Sequence changes in a nanobody designed against a Nonomuraea anti-sigma factor antagonist

The starting design is a 116-residue nanobody (VHH) that the prediction cannot seat reliably on its target, an anti-sigma factor antagonist from Nonomuraea. All structures are computed, and the effect of each change is inferred from the predicted interface, with nothing measured.

Target sequence: MHAPFAITSEYFGDTAVISLIGELDTTRCPQLDEALGASLSGGRIHLVVDTAELTFCDSMGLRTFLDYVERARQAGGWLRMAGVRGVLRRLLDVTGVSAVVPIDPDVPTALRARLPGGDALGL

Starting design: EVQLVESGGGLVQAGGSLRLSCAASGSISSDHFMGWYRQAPGKQRVVVASIDTNGNTVYSNSVKGRFTISRDNAKNTVYLQMNSLKPEDTAVYYCWLLDEYDTLYWGQGTQVTVSS

This is the structural model for those sequences.
Amino acid sequence: MHAPFAITSEYFGDTAVISLIGELDTTRCPQLDEALGASLSGGRIHLVVDTAELTFCDSMGLRTFLDYVERARQAGGWLRMAGVRGVLRRLLDVTGVSAVVPIDPDVPTALRARLPGGDALGL
Amino acid sequence: EVQLVESGGGLVQAGGSLRLSCAASGSISSDHFMGWYRQAPGKQRVVVASIDTNGNTVYSNSVKGRFTISRDNAKNTVYLQMNSLKPEDTAVYYCWLLDEYDTLYWGQGTQVTVSS
């Protein structure tokens, strides 16, 4: 299966915006892991994952997001999602992640948001 | 196919504790989520907690700090340790599994009743 998938990264101080375009499945999860991992190791402890142009996501993609919600929290930062729709929204709802991970309508909103004092995930 | 068997429900006084177990068997994908939903009388089924095969956990705000989900990977079993129970925790608790093919499986449910 060879669906198109692209990641772009933009950096704003200690914040990274990781934009996902296309279909995120098991074969593409290593690319996502590399992009999110590079952002954290480069000092970007605030991660905004822009999913507005993501047309498919499976449960393996969701697990990758959760791994990085926890890793960002451990680094003293956070992960937020922007533009969540379709199948990804269903997966977030079923697993309960949508109740604890901040979801914003768009990237500008996510960049302006600050979480008051608590974990984004319920550890 | 996947089969889920819950156990550990029962009657307990407010402030008490219970531990639920859910054993998964059958053709279980190597990567999956497992977790618990609950349904109180007359209410919709709502998420309680989930855990993935890497050990990442999610809790609803109503149970965070009181409930702990854990798993035994060798037995494909998840546990829900429920402490500081309140009457509003009274519900049927359903185990679920979401496999890597996005198929959702449900258990039969186990009753938890918390008396005041």

Residues are numbered sequentially along each chain, not by an antibody scheme. Every change is in the binder, and each candidate is built from and compared with the best design so far.

The first candidate is D31L+V58R, and the modelled interface deteriorates. An acidic side chain in CDR1 becomes hydrophobic, while a small hydrophobic one in CDR2 becomes long and positive. Neither design has a dependable placement, so there are no contacts to explain the result. The starting design is kept.

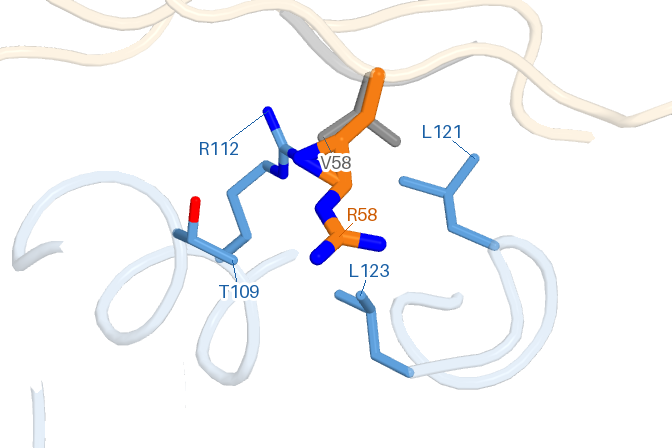
V58R with target Thr109, Arg112, Leu121 and Leu123, the old binder laid onto the new pose; in close-ups the old side chain is gray, the new one orange and target residues blue. The close-ups each come from a single predicted structure, whose polar contacts are dashed; only those that persist from model to model count as bonds in the text.

F33S is predicted to be harmful. It replaces an aromatic ring in CDR1 with a small hydroxyl side chain, removing surface that could be buried against a partner. The binder's position is uncertain before and after, so no particular contact can be blamed.

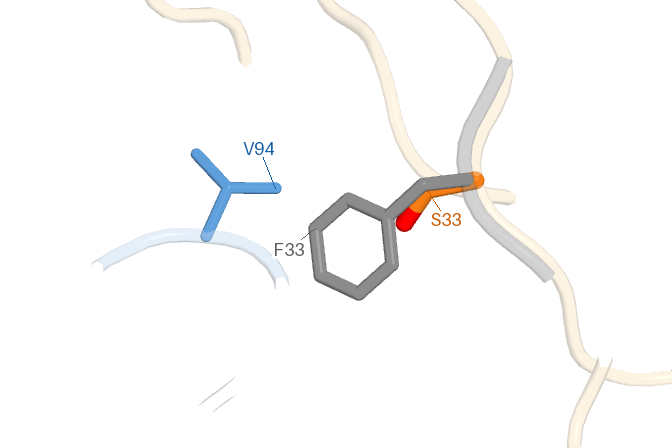
F33S near target Val94, with the old binder laid onto the new pose.

With F33S+L104Y, the modelled interface also deteriorates. Adding a tyrosine in CDR3 does not rescue the serine in CDR1, and the binder still has no settled place on the target. The effect of the tyrosine alone is unknown.

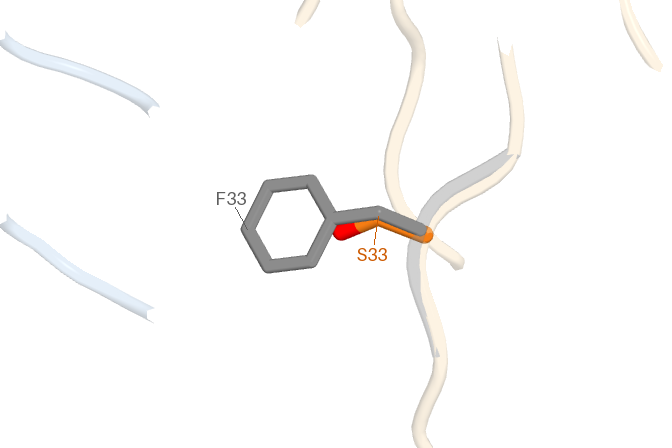
F33S, with the old binder laid onto the new pose and no target residue close enough to draw.

Next is D52F, which is predicted to be harmful. A short acidic side chain in CDR2 gives way to a bulky ring, but the extra hydrophobic surface yields no trustworthy pose to interpret. The starting design remains the best design so far.

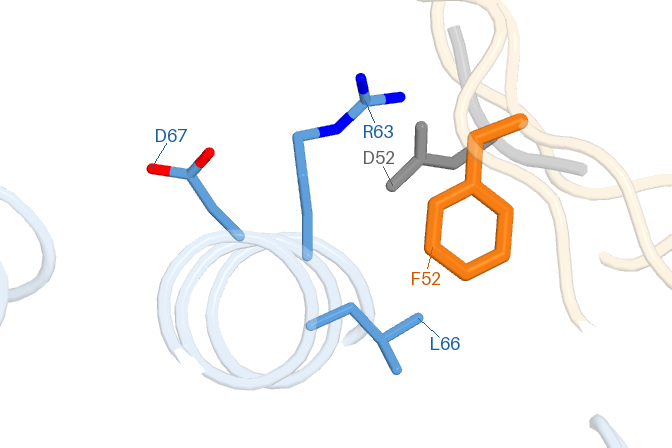
D52F with target Arg63, Leu66 and Asp67.

With E100T+D102V, the modelled interface improves greatly, and the binder now takes up a well-defined position. In CDR3, Thr100 hydrogen-bonds to target Ser59, and Val102 rests against target Phe56 and Asp58. Removing two negative charges may let the loop approach the acidic Asp58, although neither change can be credited alone. Both are carried forward.

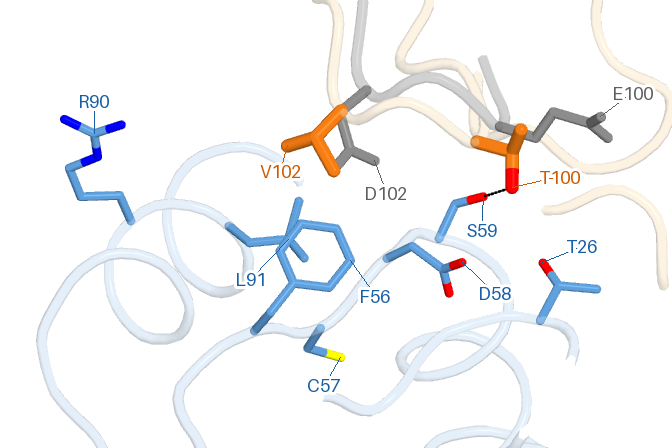
E100T+D102V with target residues including Phe56, Cys57, Asp58, Ser59 and Leu91.

D99K+V102L is predicted to be harmful. Binder residue 99 only grazes target Ser59, whether it is aspartate or lysine. The longer Leu102 stays against target Asp58 but trades Phe56 for Cys57 and Leu91, and binder Thr100 now also meets Asp58. These contacts do not explain the decline, and the pair is dropped.

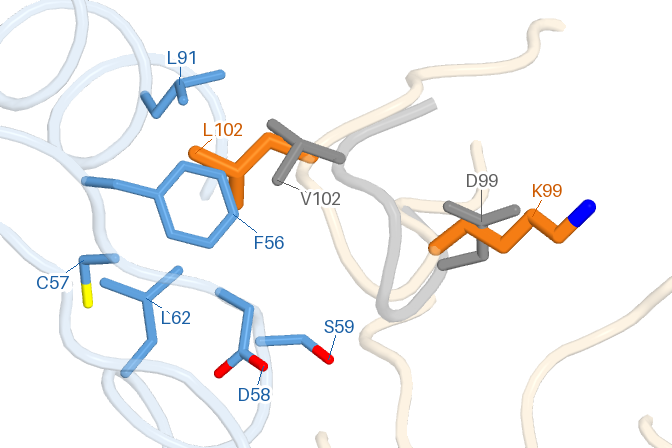
D99K+V102L with target Phe56, Cys57, Asp58, Ser59, Leu62 and Leu91.

L98I makes the modelled interface deteriorate. This CDR3 residue lies against target Leu91 both before and after. Isoleucine branches closer to the backbone than leucine and may suit the loop less well, but the contacts themselves show no cause.

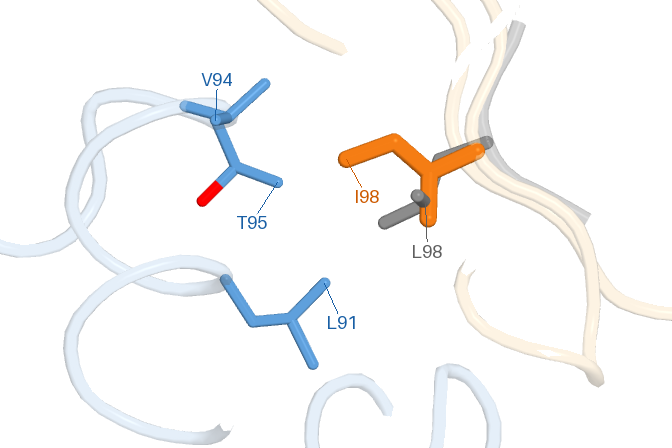
L98I with target Leu91, Val94 and Thr95.

S50P is predicted to be very harmful. Ser50, in the binder's CDR2, hydrogen-bonds to the backbone of target Thr95, and with proline there the binder can no longer be placed reliably. Proline has no hydroxyl and also disrupts the backbone bonding of a beta strand, so either effect could contribute.

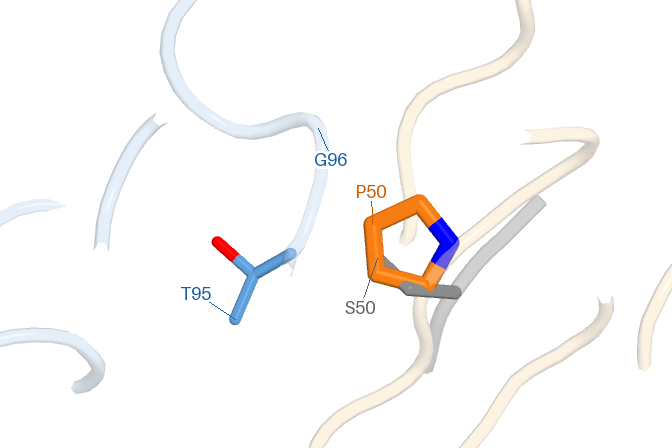
S50P with target Thr95 and Gly96, the variant laid onto the earlier design's pose.

With V102N, the modelled interface improves by a large margin. Where Val102 lies against target Phe56 and Asp58, Asn102 hydrogen-bonds to the backbone of target Cys57 and touches Leu91. This spot appears to suit a neutral amide, which can satisfy a backbone group as valine and leucine cannot, without the charge of the original aspartate. The best design so far now carries E100T+D102N relative to the start.

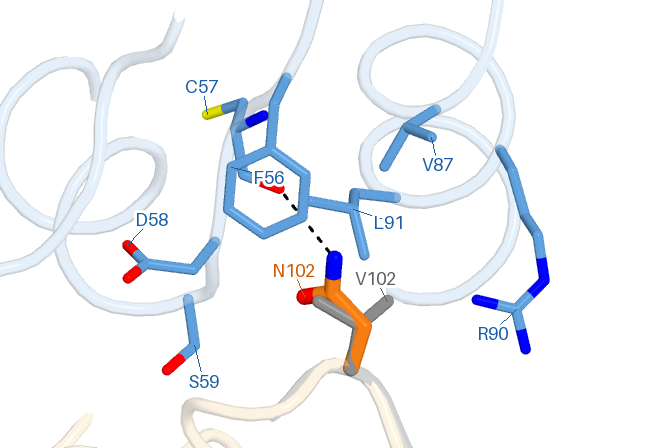
V102N with target residues including Phe56, Cys57, Asp58, Arg90 and Leu91.

The candidate S50L+W96L is predicted to be very harmful. Before the change, binder Ser50 and CDR3 residue Trp96 both press against target Thr95, and the serine also bonds to its backbone. Afterwards the pose is uncertain. One leucine adds bulk and removes a hydroxyl, while the other removes a broad ring, and their shares of the loss cannot be separated.

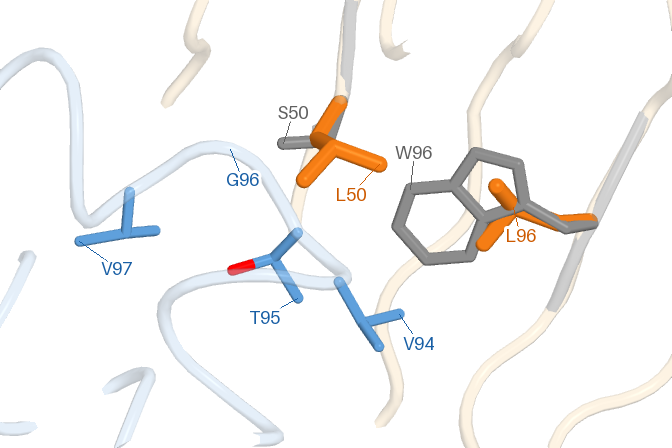
S50L+W96L with target Val94, Thr95, Gly96 and Val97, the variant laid onto the earlier design's pose.

With D31L alone, the modelled interface deteriorates sharply. Binder Asp31 forms a salt bridge with target Arg63, hydrogen-bonds to Ser59 and the backbone of Met60, and sits against Met60 and Arg63. Leucine keeps only the contact with Met60. A hydrophobic partner for the methionine seems a poor exchange for the carboxylate's polar network.

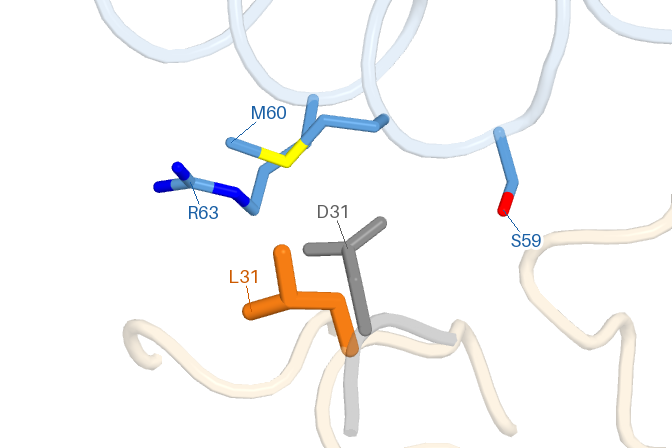
D31L with target Ser59, Met60 and Arg63.

N54R is predicted to be harmful. In CDR2, Asn54 lies along target Arg63 and hydrogen-bonds to target Asp67. Arginine makes a salt bridge with Asp67 but puts its positive charge beside Arg63, and binder Asp31 loses its close packing with that residue. With opposite charges side by side on this target helix, a neutral polar group probably fits better because it repels neither.

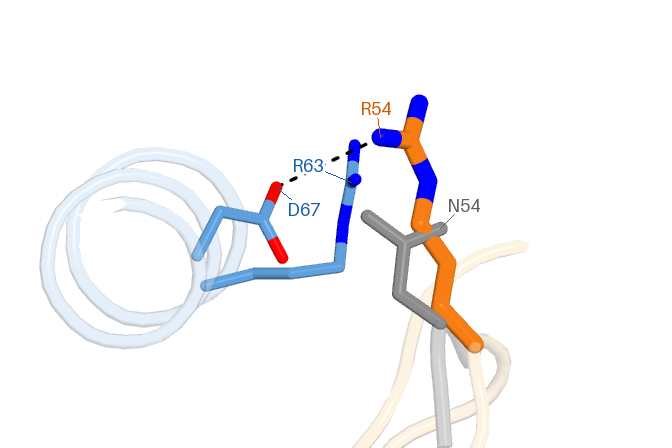
N54R with target Arg63 and Asp67.

D31L+L104D brings a large deterioration in the modelled interface. Leu31 again keeps only its contact with target Met60, giving up the salt bridge and hydrogen bonds. In CDR3, residue 104 exchanges contact with target Val94 for a salt bridge with target Arg90, and binder Trp96 reaches Val94. Since D31L alone is very harmful in the prediction, it could account for this result.

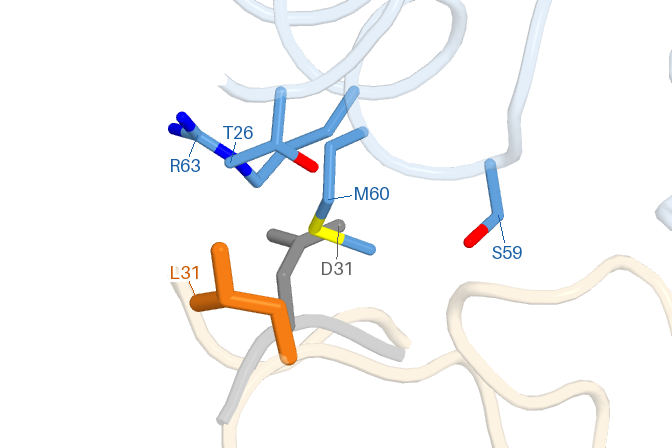
D31L with target Thr26, Ser59, Met60 and Arg63.

S50P, now in the design carrying Asn102, is again predicted to be very harmful. This time there is a pose to read: Pro50 only brushes target Thr95 and Val97, and the bond to the Thr95 backbone is gone. Binder Tyr37 gains a hydrogen bond to the backbone of target Asp93, and binder Val58 meets target Leu66. Meanwhile binder Asp31 loses its hydrogen bonds to target Ser59 and Met60 and its packing with Arg63, which suggests that the whole binder shifts.

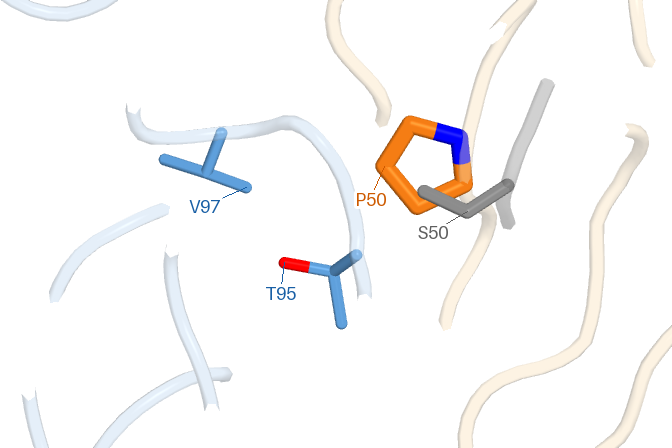
S50P with target Thr95 and Val97.

L104D on its own is predicted to be helpful. Leu104's hydrophobic contact with target Val94 gives way to a salt bridge from Asp104 to target Arg90. Binder Trp96 picks up Val94, and binder Asn102 gains a backbone hydrogen bond to Arg90. These gains apparently outweigh the packing lost between binder Phe33 and target Arg63, and between binder Tyr37 and target Val94. The change is carried forward, and it points to D31L as the cause of the loss when the two are combined.

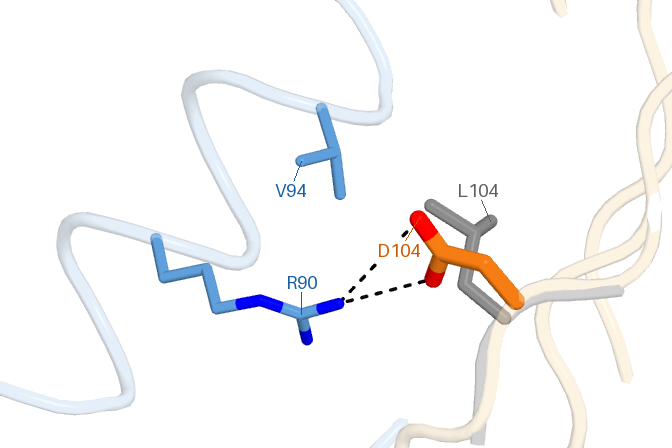
L104D with target Arg90 and Val94.

With S50D, the modelled interface deteriorates greatly. Asp50 still touches target Thr95 but makes no hydrogen bond to its backbone. Binder Val58 also loses target Val100, and binder Asn102 loses its bond to target Arg90. A charged carboxylate cannot donate a hydrogen bond as a hydroxyl can, and a need for a small donor would fit the results with proline and leucine too.

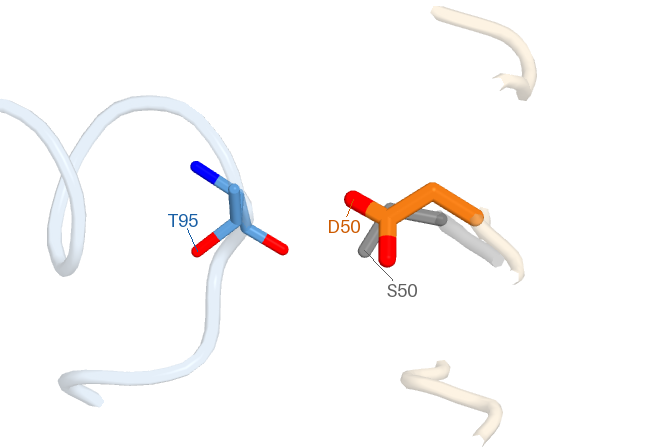
S50D with target Thr95.

F33L+Y59V is predicted to be very harmful. Binder Phe33 nestles among target Ser59, Leu62, Leu66 and Thr95, whereas Tyr59 in CDR2 only skims target Val100. With both replaced, the binder has no reliable position. The broader contacts of Phe33 make it the likelier cause, but Tyr59 could help support the nanobody's fold, and neither change is tested alone.

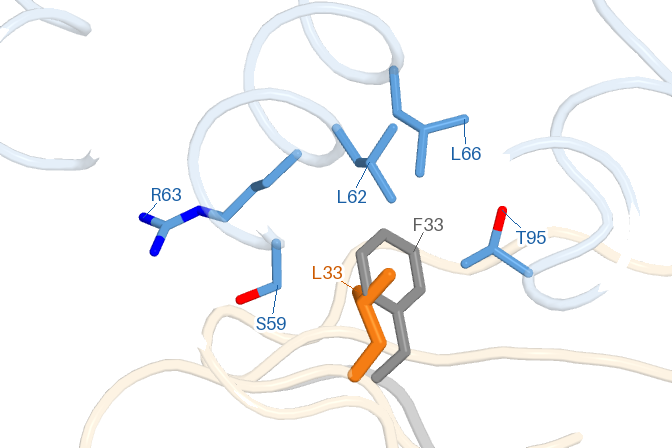
F33L with target Ser59, Leu62, Arg63, Leu66 and Thr95.

With D52F in the current design, the modelled interface deteriorates severely. Binder Asp52 lies against target Arg63, close to the like charge of target Asp67. Phenylalanine removes that repulsion and spreads over target Ser59, Met60 and Arg63, while binder Val58 gains target Leu66. However, binder Asp31 loses its salt bridge with Arg63. The ring probably disturbs the polar arrangement around that arginine, at a cost the new packing cannot repay.

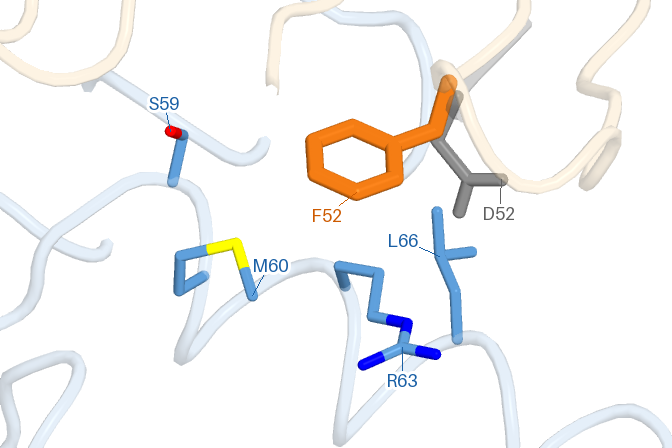
D52F with target Ser59, Met60, Arg63 and Leu66.

The best design overall carries E100T+D102N+L104D, all in CDR3. Its modelled interface is greatly improved over the start and is predicted with confidence.

Final design: EVQLVESGGGLVQAGGSLRLSCAASGSISSDHFMGWYRQAPGKQRVVVASIDTNGNTVYSNSVKGRFTISRDNAKNTVYLQMNSLKPEDTAVYYCWLLDTYNTDYWGQGTQVTVSS

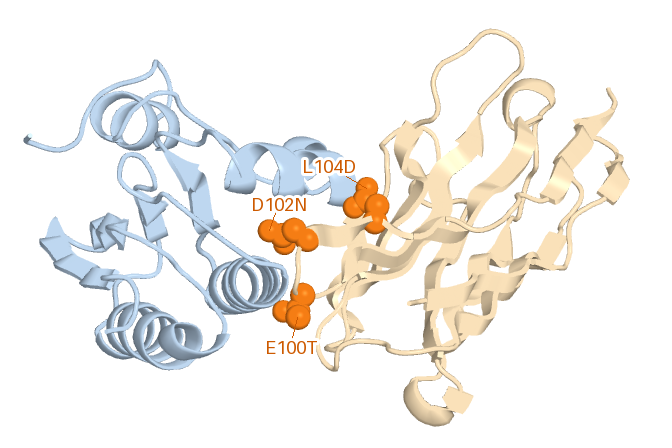
The whole final complex, with the target pale blue, the binder pale orange and the side chains from E100T+D102N+L104D as orange spheres.

The predictions favor a binder that combines a hydrophobic centre with closely matched polar contacts. At the centre, binder Phe33 covers target Leu62, Leu66 and Thr95, binder Trp96 covers target Val94 and Thr95, and binder Val58 meets target Gly96, Val97 and Val100. Neutral polar side chains bond to the target's backbone: binder Ser50 to Thr95, framework Tyr37 to Val94, and Asn102 to Cys57.

Target Arg63 and Arg90 are best met by aspartates, at binder positions 31 and 104 respectively. In CDR2, Asp52, Thr53 and Asn54 also gather around target Arg63, while Asn54 and Asn56 hydrogen-bond to target Asp67. Single changes support the choices at binder positions 31, 50, 52, 54, 98, 102 and 104; the others rest mainly on modelled contacts or combined changes.

The predictions disfavor hydrophobic replacements for binder Asp31 or Asp52, arginine at 54, isoleucine at 98, and every tested replacement for Ser50. Candidates that lose the ring at 33 or 96 also fare worse. The favored binder keeps those aromatics and the small hydroxyl at 50, stays neutral at 100 and 102, and places its CDR3 salt bridge at 104, within reach of target Arg90.